# Antibody swaps against a DUF1858 domain-containing protein

Target, a DUF1858 domain-containing protein: MIKITSETKLSDILKEYPWLKDELVKISPKFKMLKTPIAKVMMRKVDISKMSKISEIDVNTIITKLNELIESHNNEN

Starting antibody Fv, numbered sequentially along each chain: VH: EVQLVESGGGLVQPGGSLRLSCAASGFTLSNYVIHWVRQAPGKGLEWVASISGDGGSTYYADSVKGRFTISADTSKNTAYLQMNSLRAEDTAVYYCARGPAYYNPEGLFAYWGQGTLVTVSS VL: DIQMTQSPSSLSASVGDRVTITCRASQSISNYLAWYQQKPGKAPKLLIYSASWLRSGVPSRFSGSRSGTDFTLTISSLQPEDFATYYCQQYYSTPYTFGEGTKVEIK

Predicted complex (target, then binder):
């Protein structure tokens, strides 16, 4: 499990967990644009703090859900 | 997979001491906050203590301050609860629990062990 | 300290019923409210965090909501495996505190 903080880049998360790209909309529909191929450049600059601002969901909730999705996926596979 | 296994419970007289262990597997203990939560027989849940993953920050409920010490040994991937000056009201099942993420210091109990019973009785 | 007042202390319901359990915080806790399910002889299980966020693997019949300092756990159609004791818990600040619990029993 990689370490996820408010400063962790989304691109680093998706490099380790490429399947998570399709799960981002479960956190917020406002993340729909971030899972598209055209968002690749944007993802290098997007961290959890920016995801929090985009979605209006607090950083801790986003981090909790991301860790949960990763751990749930690893238990199933 | 994430697992927590408590051990070290038993029968002890008032004023006695006991050390509980929380053996972690499926994750690196130093990356997460570890908590102890207790439940007296037939009663609700009570938070007891927490330790940050680096071992640098510890937190205690007022009911146990000065008597209980939470610690961790990262080389054994194990957390401990040293309980001194035990009282009858400390009788409970003691659970260890893990937080949801290292950089989420919140007292959210995402994973729990099976619990270990501590009975403080003459 | 933040007191969590949970109600009711117990309820009886039939399979298929809609069940509502409430918690009130003695002060603002933002959305830092979790719900746990506990069956006899077992550890609690986290169902909901951040007031309304359902943990992965928890059935969609469970939902949580917040209105100010009032929080609600709803089970939309009670199933046999849902007979348990439910606890709310604030994690806004130490000491972390739980509600007294609500025992959900089969009618």
């Amino acid at each position: 499990m990689i370490k996820i903080t408010s400063e962790t880049k989304l691109s680093d998360i998706l490099k380790e967990y490429p399947w998570l790209k399709d799960e981002l909309v479960k956190i917020s529909p406002k993340f729909k644009m971030l899972k598209t191929p055209i968002a690749k450049v944007m993802m290098r600059k997007v961290d959890i703090s920016k995801m929090s601002k985009i979605s209006e969901i607090d950083v801790n909730t986003i981090i909790t859900k991301l860790n949960e999705l990763i751990e749930s996926h690893n238990n199933e596979n | 997979e994430v697992q927590l296994v408590e051990s070290g419970g038993g029968l002890v007289q008032p004023g006695g001491s006991l050390r509980l262990s929380c053996a972690a597997s499926g994750f690196t203990l130093s990356n997460y906050v570890i908590h102890w939560v207790r439940q007296a027989p037939g009663k609700g849940l009570e938070w007891v203590a927490s330790i940050s993953g680096d071992g640098g920050s510890t937190y205690y409920a007022d009911s146990v301050k000065g008597r209980f010490t939470i610690s961790a040994d990262t080389s054994k991937n194990t957390a401990y609860l040293q309980m001194n000056s035990l009282r009858a009201e400390d009788t409970a099942v003691y659970y260890c629990a893990r937080g949801p993420a290292y950089y989420n210091p919140e007292g959210l109990f995402a994973y729990w062990g099976q619990g270990t019973l501590v009975t403080v009785s003459s | 300290d933040i007191q969590m007042t949970q109600s009711p202390s117990s309820l009886s319901a039939s399979v298929g019923d809609r069940v509502t359990i409430t918690c009130r915080a003695s002060q603002s806790i933002s959305n830092y409210l979790a719900w746990y399910q506990q069956k006899p002889g077992k550890a609690p299980k986290l169902l909901i965090y951040s007031a309304s966020w359902l943990r992965s693997g928890v059935p969609s019949r469970f939902s949580g909501s917040r209105s100010g300092t009032d929080f609600t756990l709803t089970i939309s159609s009670l199933q046999p495996e849902d007979f348990a004791t439910y606890y709310c818990q604030q994690y806004y600040s130490t000491p972390y505190t739980f509600g007294e619990g609500t025992k959900v029993e089969i009618k």

All structures and binding changes here are computed predictions, not laboratory measurements.

## Round 1: heavy-chain Y103M + light-chain Y49Q

Heavy-chain Y103, in CDR-H3, rests against target K3 and T5. Light-chain Y49, a framework residue, contacts target T64 and E68 and hydrogen-bonds to the latter.

The variant is predicted to bind more weakly than the start, which remains the working design. No reliable pose emerges. Losing aromatic surface may be the cost, but neither swap can be singled out.

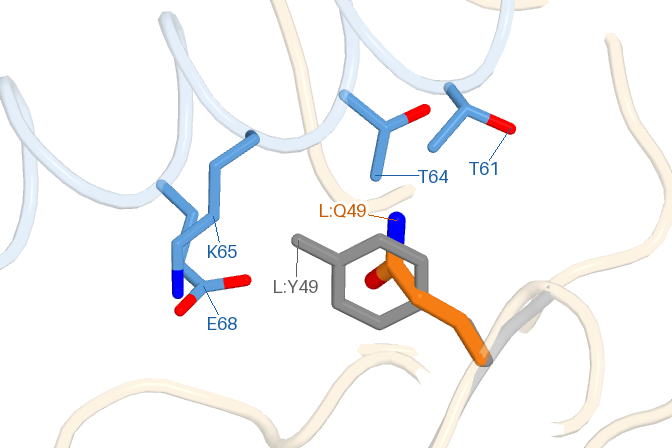
Light-chain Y49Q laid onto the earlier pose near target T64 and E68, with the old side chain gray, the new one orange and target residues blue. Throughout, dashed lines are the polar contacts of just the one model drawn; the text counts only contacts that most of the models share.

## Round 2: heavy-chain R98L

Heavy-chain R98, at the base of CDR-H3, forms a salt bridge with target E71.

Computed binding goes down, and the swap is dropped. The model cannot place the complex with confidence. Leucine has no charge to offer a glutamate, so the missing salt bridge is the likely cause.

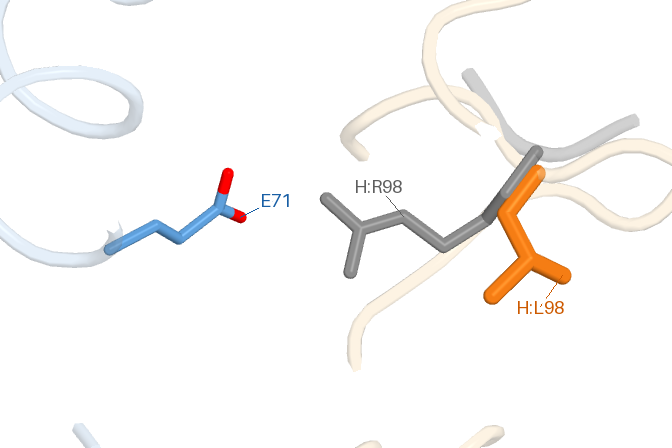
Heavy-chain R98L with target E71.

## Round 3: heavy-chain E106K

Heavy-chain E106, in CDR-H3, lies against target N60 and hydrogen-bonds to it.

The modelled interaction gets stronger, and E106K enters the working design. The lysine only grazes N60. Heavy-chain Y103 and N104 reach target I4, while heavy-chain P100 and Y102 lose their contacts. Removing a negative charge from a loop facing an acidic surface, which includes target D58, may matter more than anything lysine adds.

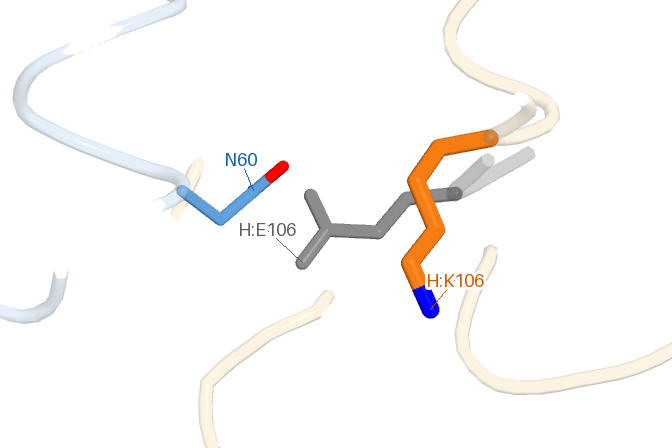
Heavy-chain E106K with target N60.

## Round 4: light-chain W53F

Light-chain W53, in CDR-L2, covers target I27, I57, T61 and K65.

This design is predicted to bind more tightly, so W53F is carried forward. Phenylalanine gives up K65 but keeps the rest. Light-chain Y32 gains a hydrogen bond to target D58, and heavy-chain N104 settles against target N60, losing its bond to the I4 backbone. The smaller ring probably still covers the hydrophobic patch while letting neighboring loops sit better.

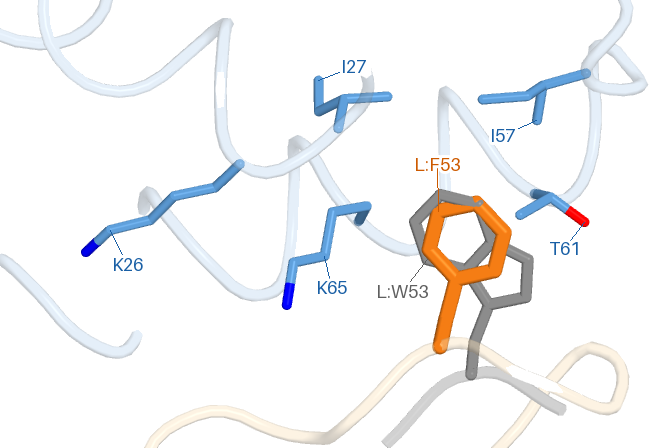
Light-chain W53F with target I27, I57, T61 and K65.

## Round 5: heavy-chain L108H

Heavy-chain L108, in CDR-H3, only brushes target T64.

Computed binding falls, and the working design keeps leucine. Histidine makes fuller contact with T64, and heavy-chain K106 gains a backbone hydrogen bond to target N60, so the contacts do not explain the loss. Leucine may instead support the loop's shape.

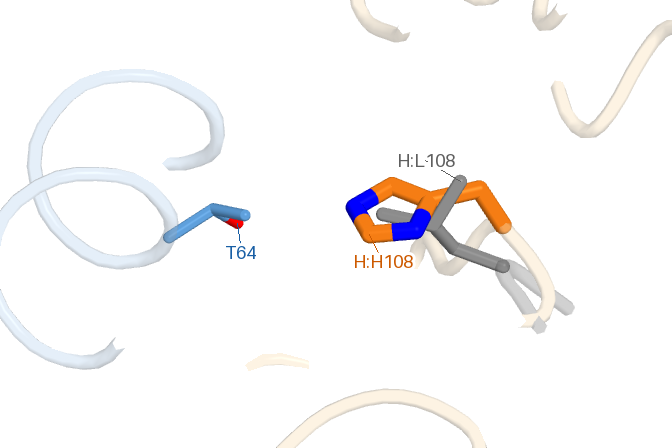
Heavy-chain L108H with target T64.

## Round 6: light-chain Y32K + F53L

Light-chain Y32, in CDR-L1, hydrogen-bonds to target D58 and lies against D58 and N60. Light-chain F53 covers target I27, I57 and T61.

The modelled interaction gets much weaker, with no dependable pose, and both swaps are discarded. Lysine could in principle pair with D58, and leucine is still hydrophobic, but neither has a flat ring. Either replacement could be responsible.

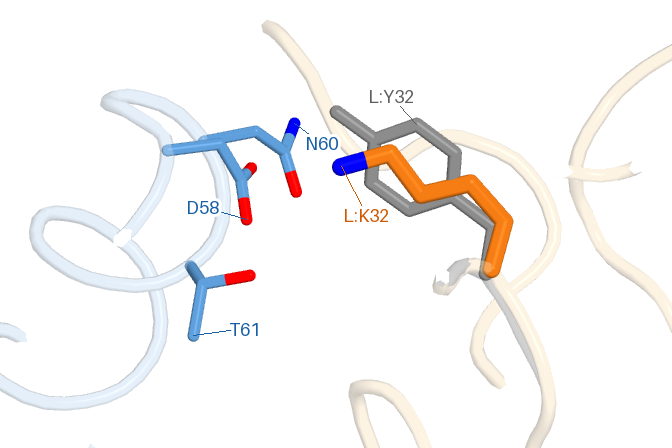
Light-chain Y32K laid onto the earlier pose, with target D58, N60 and T61.

## Round 7: heavy-chain Y111F + light-chain S50R

Heavy-chain Y111, at the end of CDR-H3, hydrogen-bonds to target E71. Light-chain S50, in CDR-L2, sits against target T61 and hydrogen-bonds to it.

The pair is predicted to bind far more weakly and is not kept. The pose becomes uncertain. Phenylalanine lacks the hydroxyl for E71, and arginine may be too long for the space beside T61; their effects cannot be separated here.

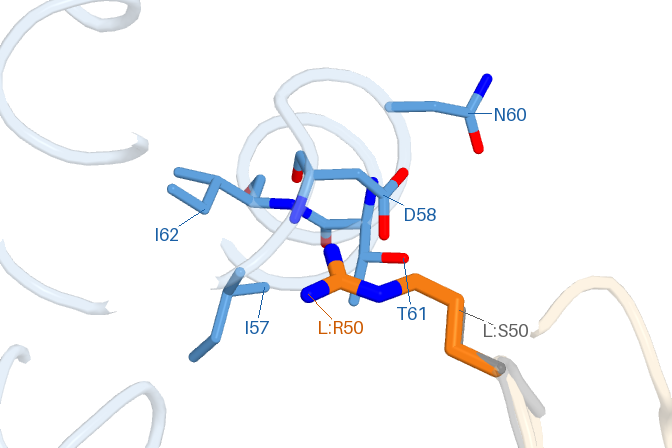
Light-chain S50R laid onto the earlier pose, with target I57, D58, N60, T61 and I62.

## Round 8: light-chain Y92S

Light-chain Y92, in CDR-L3, has no consistent contact with the target.

Computed binding is essentially unchanged, and tyrosine stays. Serine makes no lasting contact either, which suggests that this position lies outside the binding surface.

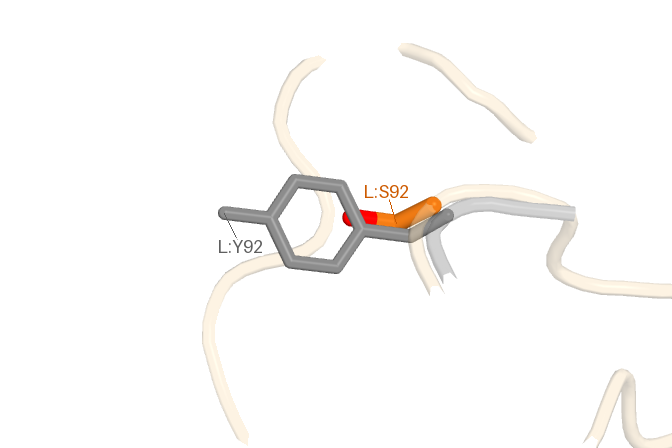
Light-chain Y92S, with no target residue close enough to draw.

## Round 9: light-chain F53N + L54M

Light-chain F53 lies across target I27, I57 and T61. Its neighbor L54 hydrogen-bonds through its backbone to target K65.

Computed binding drops sharply, and the working design stands. No trustworthy pose is found. Methionine can supply the same backbone bond, so the stronger suspect is a small, polar asparagine facing the target's isoleucines, though that swap is not tested alone.

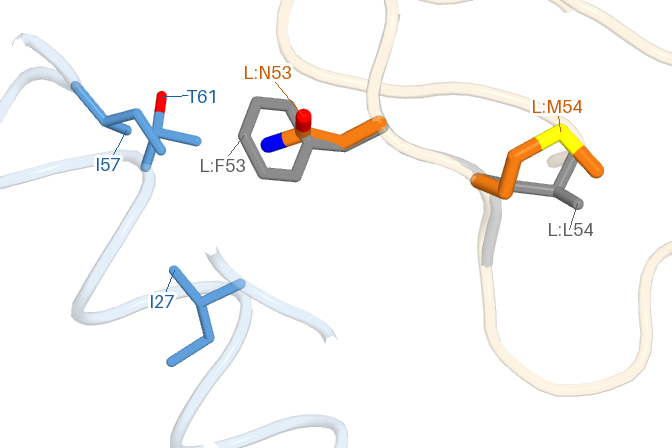
Light-chain F53N + L54M laid onto the earlier pose, with target I27, I57 and T61.

## Round 10: heavy-chain Y102N + light-chain S56R

Heavy-chain Y102, in CDR-H3, makes only glancing contact with target K3. Light-chain S56, in CDR-L2, hydrogen-bonds to target E68 through both backbone and side chain.

The variant is predicted to bind more weakly and is set aside. Asparagine skims the target's N-terminus and N67. Arginine keeps the backbone bond, touches target S72 and forms a salt bridge with E76, but loses the side-chain bond to E68 and approaches positively charged K26. Light-chain F53 also leaves target I27. These costs may outweigh the salt bridge, although asparagine could contribute too.

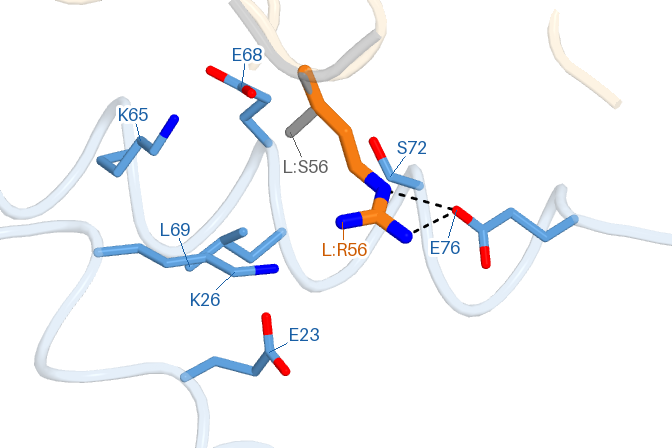
Light-chain S56R with target K26, E68, S72 and E76.

## Round 11: heavy-chain K106L

In the working design, heavy-chain K106 rests against target N60.

The modelled interaction holds about level, and lysine is retained. Leucine also contacts N60, while small gains and losses nearby appear to cancel. Since a neutral residue does about as well, the benefit in round 3 probably comes from removing glutamate rather than adding positive charge.

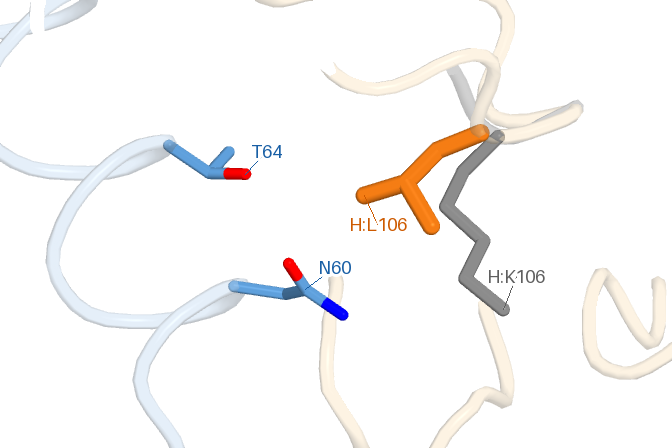
Heavy-chain K106L with target N60 and T64.

## Round 12: heavy-chain N104V + light-chain L54V

Heavy-chain N104, in CDR-H3, hydrogen-bonds to the backbone and side chain of target N60 and contacts N60 and I63. Light-chain L54 has its backbone bond to target K65.

Computed binding goes up, and both swaps join the working design. Heavy-chain V104 gives up the hydrogen bonds but still fits against N60 and I63; light-chain V54 preserves the backbone bond. Heavy-chain P100, A101 and Y102 engage target T64, N67 and K3, respectively. A nonpolar partner for I63 and a better-seated CDR-H3 are plausible reasons, but the credit belongs to the pair.

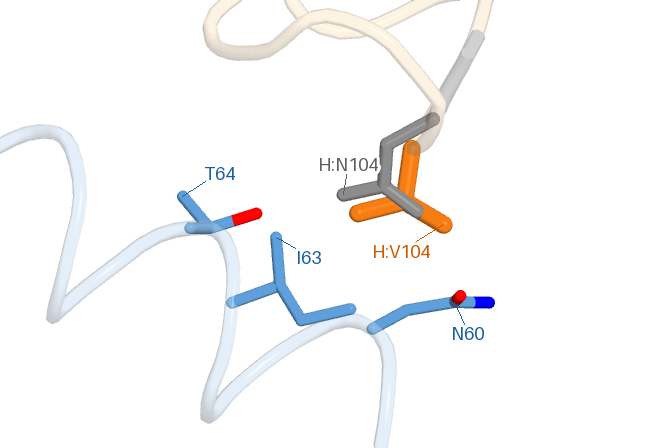
Heavy-chain N104V with target N60, I63 and T64.

## Round 13: heavy-chain Y103D

Heavy-chain Y103 now leans on target K3 and T5.

Predicted binding barely moves, so the working design keeps tyrosine. Aspartate touches only T5, with no salt bridge to K3, and heavy-chain A101 loses target N67. The ring appears dispensable at this position.

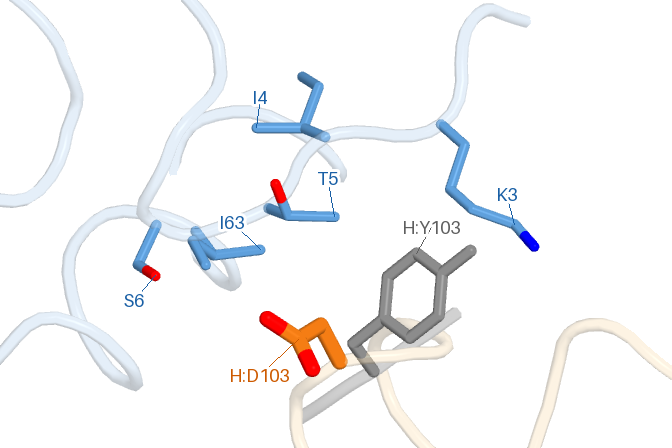
Heavy-chain Y103D with target K3, I4 and T5.

## Round 14: heavy-chain Y103W

The same heavy-chain Y103, against target K3 and T5, becomes tryptophan.

The modelled interaction gets weaker, and the swap is left out. Tryptophan keeps K3 but loses T5. Because the much smaller aspartate is tolerated, the larger ring may simply fit poorly.

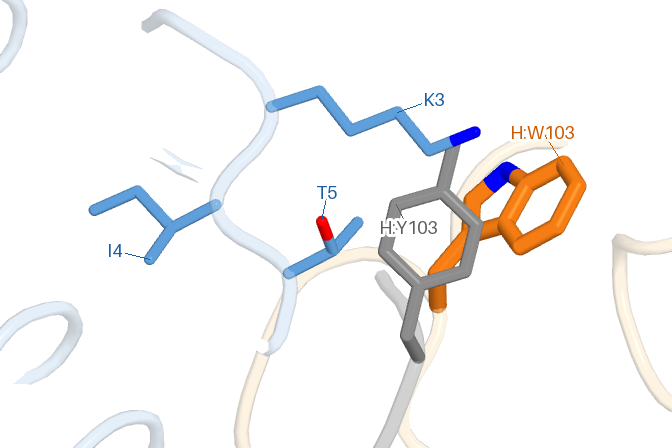
Heavy-chain Y103W with target K3, I4 and T5.

## Round 15: light-chain S50V

Light-chain S50 nestles against target T61 and hydrogen-bonds to it.

This variant is predicted to bind much more weakly, and serine stays. Valine still touches T61 but cannot make the bond. Light-chain N31 and Y32 also lose hydrogen bonds to target D58 and N60, respectively. A small hydroxyl side chain here seems to keep the neighboring polar network in place.

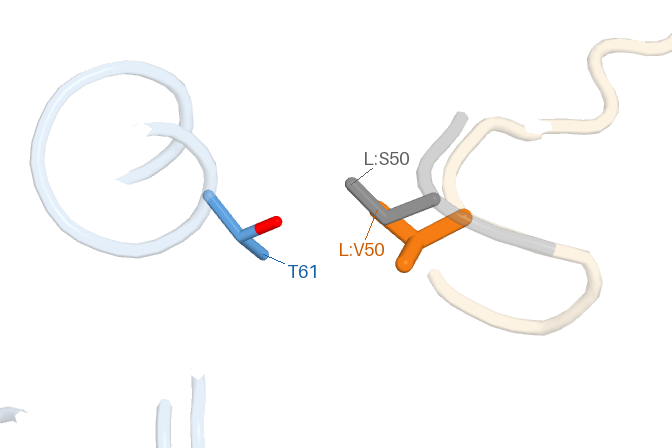
Light-chain S50V with target T61.

## Round 16: heavy-chain Y102I

Heavy-chain Y102 lies alongside target K3.

Computed binding stays about the same, and the swap is not adopted. Isoleucine has no stable contact with the target, suggesting that the contact with K3 contributes little.

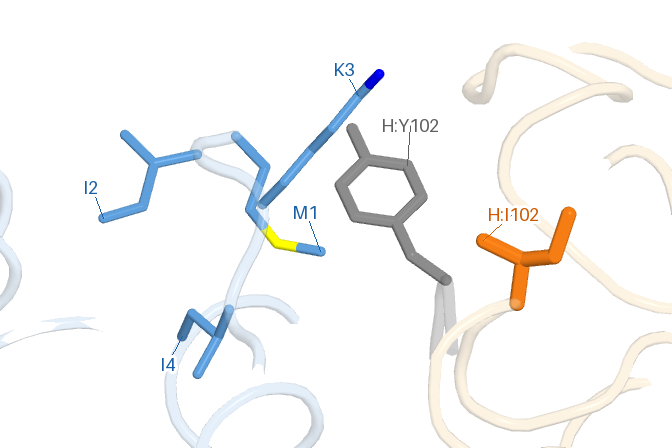
Heavy-chain Y102I with target M1, I2, K3 and I4.

## Round 17: heavy-chain L108S

Heavy-chain L108 makes only marginal contact with target T64.

The modelled interaction gets far weaker, and leucine remains. The model finds no convincing pose, which so faint a contact cannot explain. With histidine also unfavorable, hydrophobic bulk here may brace CDR-H3 or its junction with the light chain.

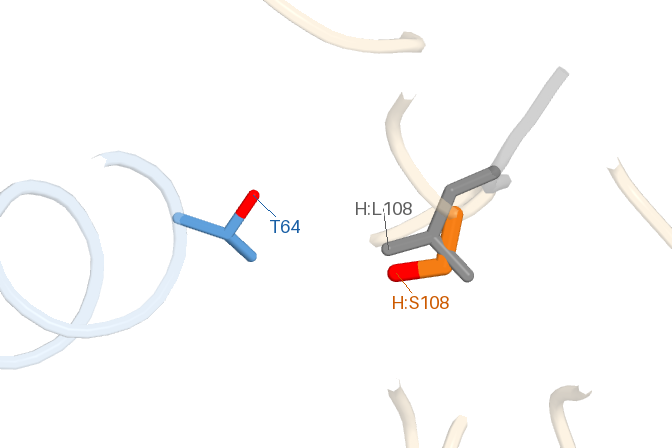
Heavy-chain L108S laid onto the earlier pose, with target T64.

## Round 18: heavy-chain V104I + light-chain S50R

Heavy-chain V104 fits against target N60 and I63, and light-chain S50 hydrogen-bonds to target T61.

Computed binding goes down steeply, the pose is unresolved, and neither swap is kept. Every variant that replaces light-chain S50 fares much worse, making arginine the likelier cause. The effect of isoleucine alone is unknown.

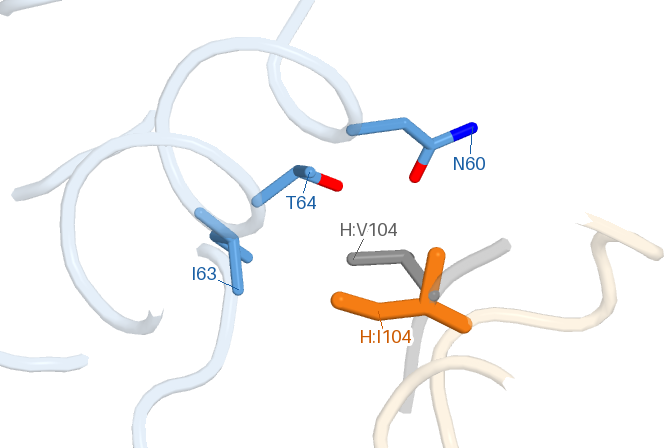
Heavy-chain V104I laid onto the earlier pose, with target N60, I63 and T64.

## The final design

The best design, from round 12, carries heavy-chain N104V + E106K and light-chain W53F + L54V. It is predicted to bind far more tightly than the start, with a confidently modelled interface.

Final sequence: VH: EVQLVESGGGLVQPGGSLRLSCAASGFTLSNYVIHWVRQAPGKGLEWVASISGDGGSTYYADSVKGRFTISADTSKNTAYLQMNSLRAEDTAVYYCARGPAYYVPKGLFAYWGQGTLVTVSS VL: DIQMTQSPSSLSASVGDRVTITCRASQSISNYLAWYQQKPGKAPKLLIYSASFVRSGVPSRFSGSRSGTDFTLTISSLQPEDFATYYCQQYYSTPYTFGEGTKVEIK

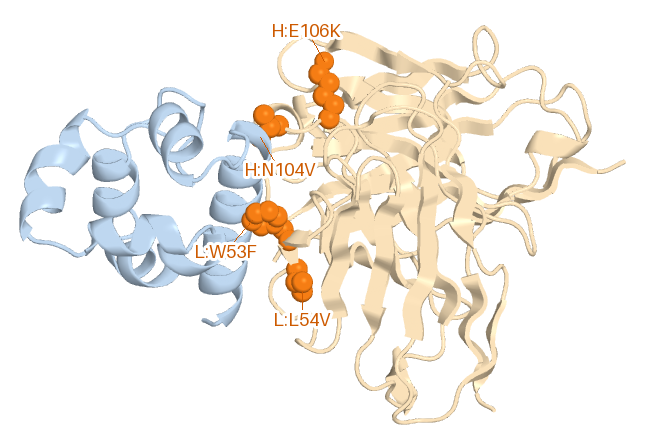
The final complex, with the target pale blue, the antibody pale orange and the side chains that differ from the start as orange spheres.

## What this target wants

The predictions favor a binder that follows the target's helix from N60 to E71 and meets its acidic residues with complementary partners. Heavy-chain R98 and Y111 pair with target E71, light-chain Y49 and S56 with E68, and light-chain N31 and Y32 with D58. Of these, only R98 is tested alone. Light-chain S50, small and hydrogen-bonded to target T61, appears especially important.

Nonpolar contacts favor moderate size. Phenylalanine at light-chain 53 suits target I57 and T61 better than tryptophan. Valine at heavy-chain 104 meets target I63, though its benefit is seen only alongside light-chain V54. Heavy-chain 108 favors leucine despite little target contact, while heavy-chain 106 accepts lysine or leucine.

The predictions argue against glutamate at heavy-chain 106, histidine or serine at 108, tryptophan at 103, and bulkier or nonpolar residues at light-chain 50. Variants lacking an aromatic ring at light-chain 53 also do poorly, although each carries another swap. There is more freedom at light-chain 92, heavy-chain 102 and, for aspartate, heavy-chain 103.